# Designing a minibinder for a MORN repeat-containing protein

The target is a MORN repeat-containing protein from Alteromonadales.

Target sequence: MQLEVKPVAANEINIAMNTGLRMYLGLPFTGEAVTYYASGQIAKLQQFKEGRREGFLRQWFENKVLAFDSQYVAGRLEGETKSWWSNGNLRSISPYVKGRVTGESKQWYVTGELFKKMHYLDGQEVGLQQAWRQNGKLYSNYQYINGRVFGLKRSNMCVGLEDEKVVKAD

Starting binder: QKKEKYTLAQLLQFVDDSNDAFSLSDDPNDEEIKKAIKQFAKMVKNVEVDSELIQDIIQKFIKFVGISEKELEKYLD

Co-folded model of the target and the binder:
């Protein structure tokens, strides 16, 4: 007979002073750590393997709506990290490779409109970066090339800088 | 006066607590974020462990609060 591994209360898990490993009963923790709201509703569930984050980390608002969902491999973010507003609308999606954001990241207003579309490579902004007002009007529109910023201005917000490129010196 | 010193565990716990606080807020305000950045910078300056893990912890924290490493450095002086 194999016992089912039950989640352990997060406050029973300690972080080792000199290694940062998550420890339970004197050993590197493997299993799920859970936190509850005072109401008894689940707030956070996090998977560990041998003291390191491995698998998912999920958080919920007290109204039971999923707030945050992420994946870890050997202690580092991997794959898509997502967050939501408490009304259930998507708040952000960001792709991670070995702990650093890589790819297209999106953010939305609480009302559901697109807010930002950003591009990253190994944690650094690359390529096109865009932001909109809640009414859909593009107000920020620039491009990173080799660490330099070039403005692709099509926004009324930048009337005083119209037709100018943003060139960041070397 | 006795220097404030922090363990790696305290630093990691602070980052986890900050993530929890900011992930669950529909209306995070700039003062709470700024306060967290200041505290994080203080802890990093006074942690006794010199480890590659510190850089990973820094990257995790700045991701959660939405600042660059260059912005964090302004608080590390």

All structures and binding effects here are computed predictions, not experimental measurements.

## Trial 1: K63N

Problem: The starting binder has no reliable docked position, so Lys63 in helix 3 has no assignable contacts. Would dropping K63N mean missing a better binder?

Solution: Yes, keep it; predicted binding is far better, and this becomes the reference for further substitutions. Asn63 rests against target Tyr96 and hydrogen-bonds to it. A shorter, uncharged side chain probably suits this aromatic neighbour.

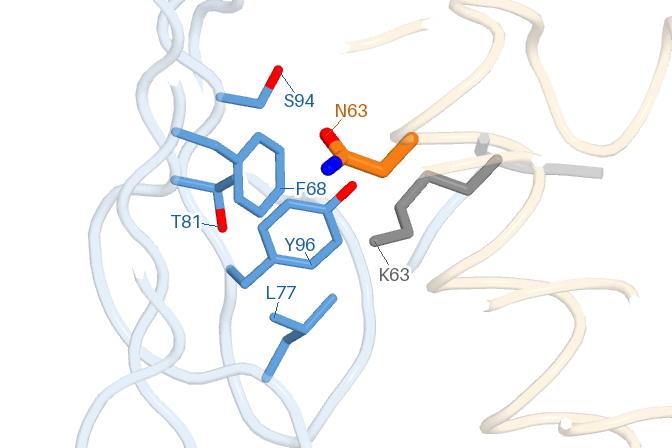
K63N near target Phe68, Leu77 and Tyr96, with the old side chain gray, the new one orange and target residues blue. These views use one predicted model apiece and draw its polar contacts as dashes; the text goes by what most predictions agree on, which may be fewer bonds.

## Trial 2: T7R, Q55R

Problem: Binder loop residue Thr7 lies against target Met17, while Gln55 in helix 3 grazes target Arg100. Do T7R and Q55R weaken binding?

Solution: Yes, predicted binding is far weaker, with no dependable placement. Arginine might crowd Met17 or repel Arg100, but the effects cannot be separated.

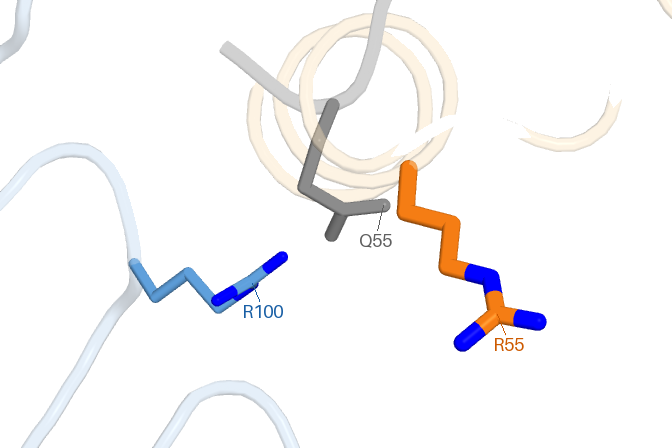
Q55R near target Arg100.

## Trial 3: L8M, V49I, E52F

Problem: Binder Leu8 in helix 1 shares a backbone hydrogen bond with target Met17 and touches Thr19 and Gly20. Loop residue Val49 meets target Asn18; Glu52 in helix 3 has no steady partner. Will the L8M, V49I, E52F variant bind worse?

Solution: Yes, far worse in the prediction. No credible complex emerges, so contacts cannot identify the cause.

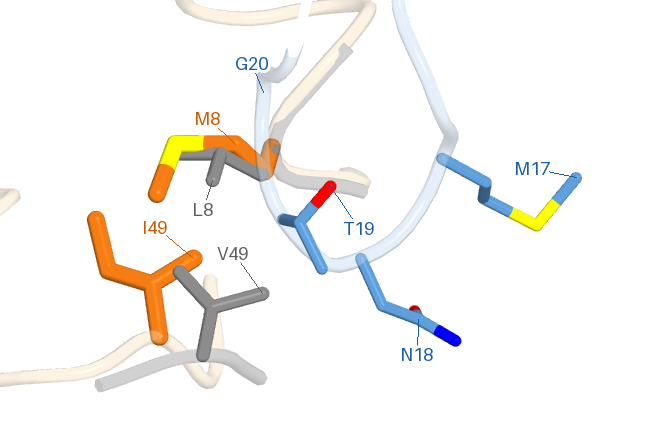
L8M and V49I near target Met17 through Gly20.

## Trial 4: L8Q, A9M, E69R

Problem: Like Leu8, binder Ala9 bonds to the backbone of target Met17; it also touches Ile15. Glu69 in helix 4 hydrogen-bonds to target Gln124. Would discarding L8Q, A9M and E69R forfeit a better binder?

Solution: No, drop them; modelled binding falls sharply and docking becomes uncertain. Added polarity at position 8 or bulk at 9 may disturb the backbone pairing.

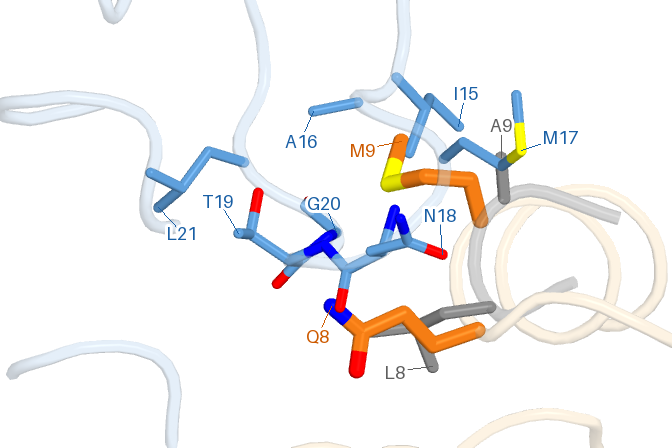
A9M and L8Q, overlaid on the reference's pose, near target Ile15, Met17 and Gly20.

## Trial 5: L8W, D26H, E69H

Problem: Binder loop residue Asp26 touches target Trp85 and hydrogen-bonds to Ser86. Does D26H weaken binding when joined by L8W beside target Met17 and E69H beside target Gln124?

Solution: Yes, binding is expected to be much weaker, and no clear arrangement remains. Tryptophan's bulk or loss of the aspartate's bonds could be responsible.

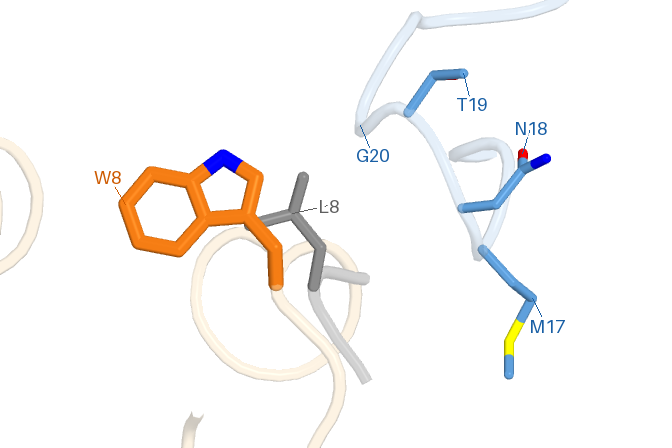
L8W near target Met17 through Gly20.

## Trial 6: T7E, E52Q, E71I

Problem: Binder Thr7 contacts target Met17, binder Glu52 lacks a steady partner, and Glu71 in helix 4 sits near the like-charged target Glu125. Will T7E, E52Q and E71I worsen binding?

Solution: Yes, computed binding is far worse, without a trustworthy placement. Any relief of repulsion at position 71 appears outweighed.

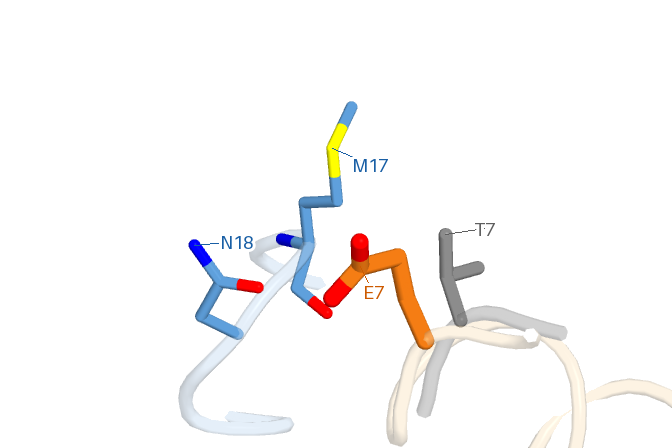
T7E near target Met17 and Asn18.

## Trial 7: D30P

Problem: Binder Asp30 in helix 2 makes no lasting target contact. Would dropping D30P mean missing a better binder?

Solution: No, predicted binding is about the same, and the reference stands. Pro30 also finds no steady partner, which probably explains the tie.

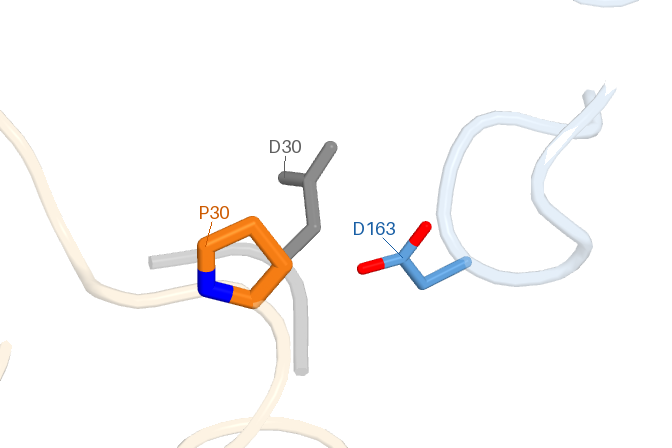
D30P near target Asp163.

## Trial 8: L12Q, S23T

Problem: Binder Leu12 in helix 1 rests on target Ile15 and Gly20. Loop residue Ser23 brushes target Gln59, Phe61, Ala67, Phe68 and Arg91. Do L12Q and S23T make a weaker binder?

Solution: Yes, weaker in the model. Gln12 hydrogen-bonds to target Arg22, while Thr23 meets Phe68 and bonds through its backbone to Arg91. These gains may not repay the loss of leucine's hydrophobic packing, though neither substitution is isolated.

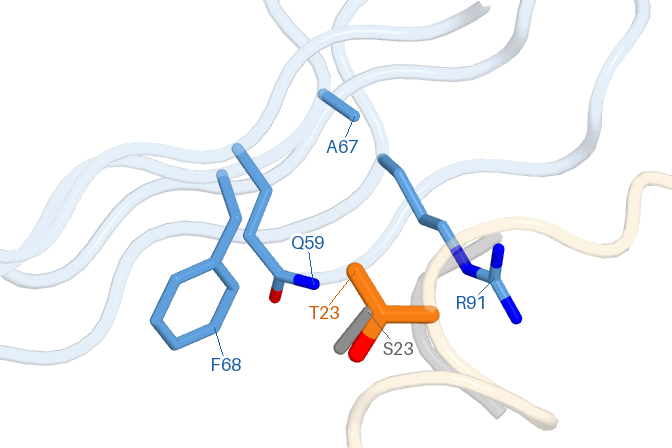
S23T near target Gln59, Phe68 and Arg91.

## Trial 9: T7V, P28E, K70L

Problem: In the binder's loops, Thr7 meets target Met17 and Pro28 skims target Trp85 and Arg91. Lys70 in helix 4 leans on target Tyr144. Will the T7V, P28E, K70L variant bind worse?

Solution: Yes, predicted binding is far worse, with docking unresolved. Losing proline may loosen its loop, although the other substitutions could equally be responsible.

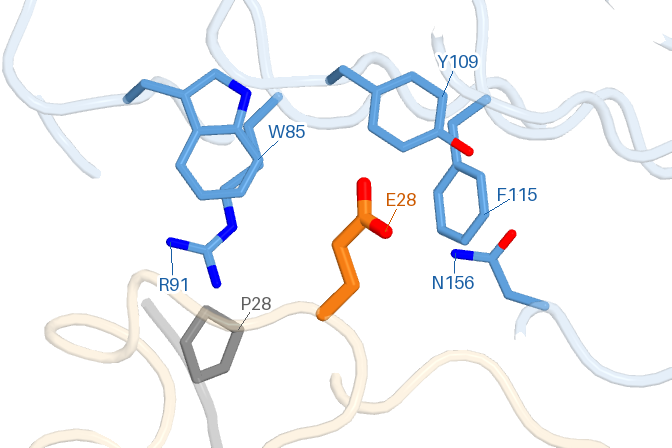
P28E, overlaid on the reference's pose, near target Trp85 and Arg91.

## Trial 10: D30P, K60D, N63A

Problem: In binder helix 3, Lys60 sits near positively charged target Arg53, and Asn63 bonds to target Tyr96. Binder Asp30 lacks steady contacts. Would dropping D30P, K60D and N63A forfeit a better binder?

Solution: Yes, keep them; predicted binding improves, giving a new reference. Asp60 forms a salt bridge with Arg53 and a hydrogen bond with target Tyr72. Ala63 touches Tyr96 without the hydrogen bond, Pro30 remains unengaged, and binder Asp26 loses its packing against target Trp85. Replacing repulsion with attraction is a plausible cause, but K60D is not tested alone.

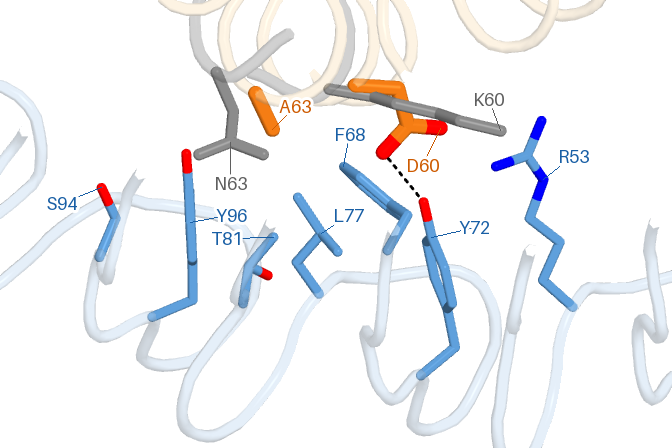
N63A and K60D near target Arg53, Tyr72 and Tyr96.

## Trial 11: E31K

Problem: Binder Glu31 in helix 2 has no consistent target partner. Does E31K weaken binding?

Solution: Not weaker, just equivalent in the prediction, so it is not kept. Lys31 has no partner either. Binder Pro30 and Lys34 gain contacts with target Cys158 and Met157 respectively, perhaps offsetting the lost salt bridge from binder Asp16 to target Arg53.

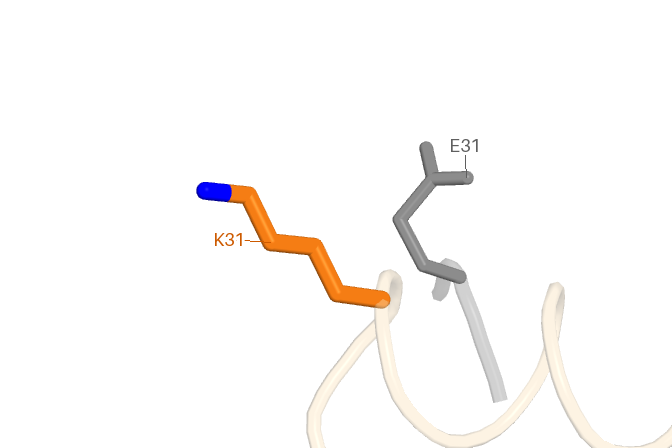
E31K, with no target residue close enough to draw.

## Trial 12: N19M, V49A

Problem: Binder Asn19 in helix 1 hydrogen-bonds to target Gln59; loop residue Val49 now has no steady contact. Will the N19M, V49A variant bind worse?

Solution: No, it is predicted to bind better and becomes the reference. Met19 lies across target Leu57, Gln59 and Phe68, while Ala49 stays unengaged. Binder Leu24 and Asp26 gain packing against target Gln59 and Trp85 respectively; binder Glu69 loses a salt bridge to target Arg100. Methionine plausibly suits this largely hydrophobic strand surface, though V49A may contribute.

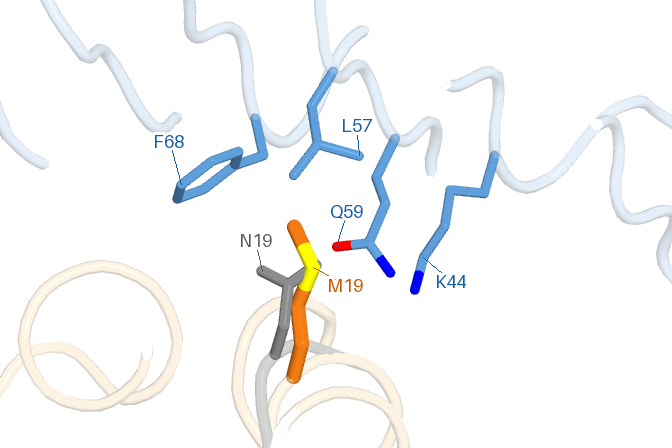
N19M near target Leu57, Gln59 and Phe68.

## Trial 13: S23G, L53Q

Problem: Binder Ser23 now hydrogen-bonds to target Gln59, and Leu53 in helix 3 grazes target Thr19. Would omitting S23G and L53Q mean missing a better binder?

Solution: No, modelled binding is similar, and the reference stays. Gly23 only brushes target Gln59 and Ala67. In possible compensation, Gln53 bonds to Thr19's backbone and binder Leu24 reaches target Tyr37.

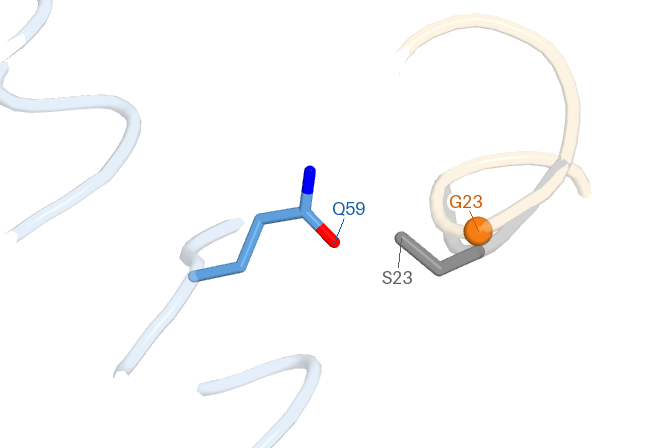
S23G near target Gln59.

## Trial 14: F64L

Problem: Binder Phe64 in helix 3 nestles against target Leu57 and Phe68. Does F64L make a weaker binder?

Solution: Yes, predicted binding is weaker. Leu64 keeps Phe68 but loses Leu57, although binder Ala63 gains packing against target Tyr96. The larger aromatic ring probably spans this patch better.

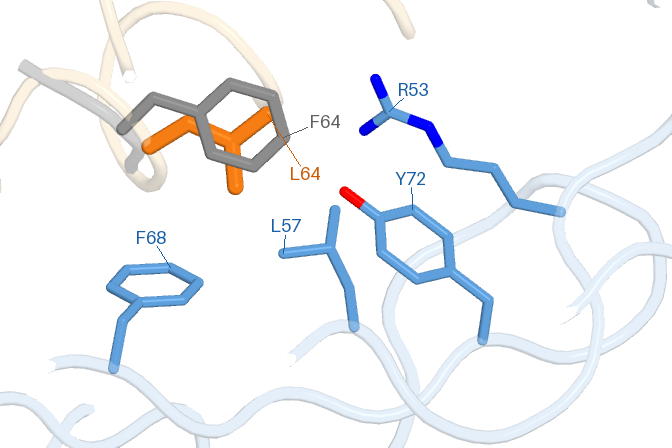
F64L near target Leu57 and Phe68.

## Trial 15: D16E

Problem: Binder Asp16 in helix 1 forms salt bridges with target Arg22 and Arg53. Will the D16E variant bind worse?

Solution: No, about equally in the model, so Asp16 stays. Glu16 keeps both bridges and adds one to target Lys44. Negative charge seems to matter more here than reach.

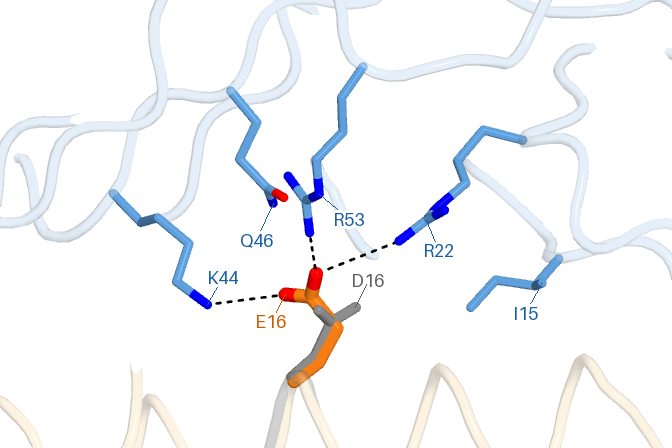
D16E near target Arg22, Lys44 and Arg53.

## Trial 16: S23R

Problem: Binder Ser23 hydrogen-bonds from its loop to target Gln59. Would dropping S23R mean missing a better binder?

Solution: No, drop it; predicted binding declines. Arg23 touches target Phe68 and bonds to Ser83, but approaches positively charged Arg91, a likely penalty. Elsewhere, target Arg53 trades its salt bridge with binder Asp16 for one with Asp60, and binder Lys70 bonds to target Tyr144.

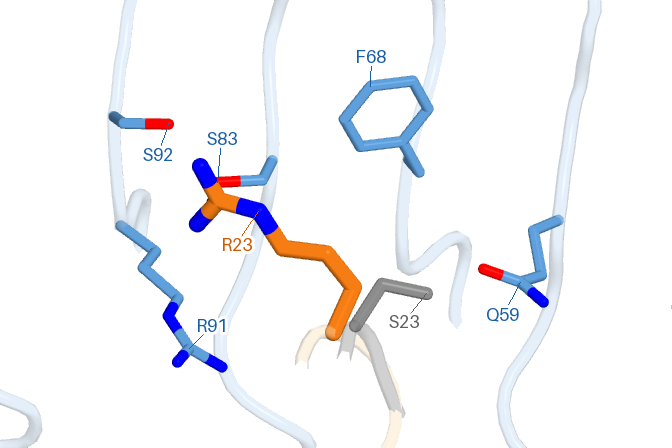
S23R near target Phe68, Ser83 and Arg91.

## Trial 17: L24M, A63V, E69S

Problem: Binder loop residue Leu24 rests on target Gln59 and Phe61. Binder Ala63 lightly contacts target Phe68, Leu77 and Tyr96, and binder Glu69 skims target Gly123. Do L24M, A63V and E69S weaken binding?

Solution: Not weaker, just equivalent as computed, so they are not kept. Met24 adds target Ala67, Val63 fits more snugly, and Ser69 has no steady partner. Binder Asp60 and Phe64 gain contacts with target Arg53, but binder Asp20 loses its hydrogen bond to target Gln59. Gains and losses may cancel.

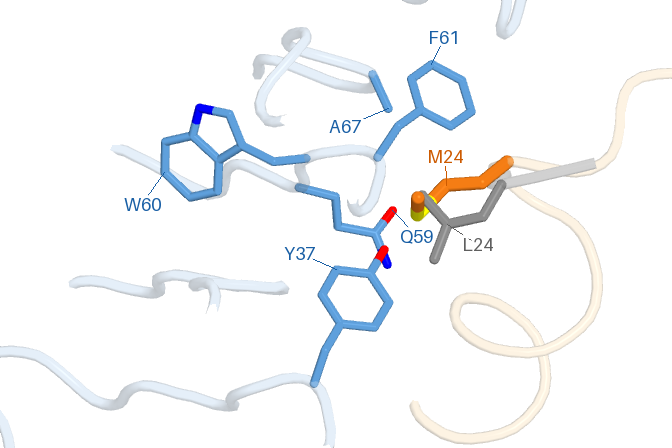
L24M near target Gln59, Phe61 and Ala67.

## The final design

The best design comes from trial 12. Relative to the start it carries N19M, D30P, V49A, K60D and K63A, and it is predicted to bind far better.

Final sequence: QKKEKYTLAQLLQFVDDSMDAFSLSDDPNPEEIKKAIKQFAKMVKNVEADSELIQDIIQDFIAFVGISEKELEKYLD

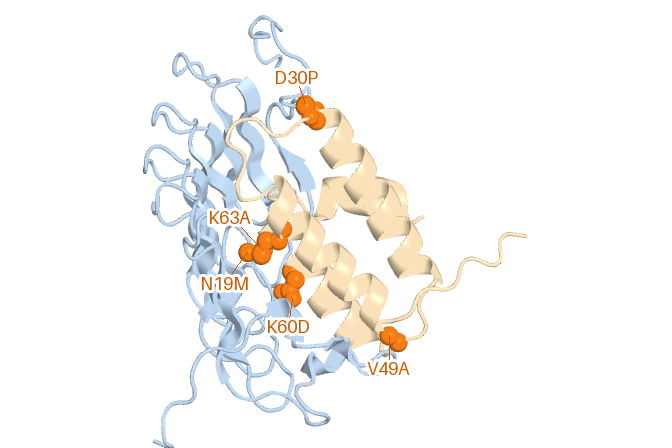
The final complex, with the target pale blue, the binder pale orange and side chains that differ from the start as orange spheres.

## What this target wants

The predictions favor hydrophobic cover over target Leu57 and Phe68, supplied by binder Met19 and Phe64, and a compact, uncharged residue at binder position 63 beside target Tyr96.

They also favor acidic partners for the target's basic residues. Binder position 16 accepts aspartate or glutamate against target Arg22 and Arg53. In the final model, binder Asp20 pairs with target Lys44, and binder Glu52 and Asp56 with target Arg76. Binder Asp60 bonds to target Tyr72, while its bridge to Arg53 comes and goes.

Binder Thr7, Leu8, Ala9 and Leu12 hold the target stretch around Met17, and binder Asp26 holds target Trp85 and Ser86. The predictions favor preserving them, although they are only ever changed in combinations. They favor keeping binder position 23 small, and avoiding arginine there, lysine at 63 and probably 60, and leucine at 64.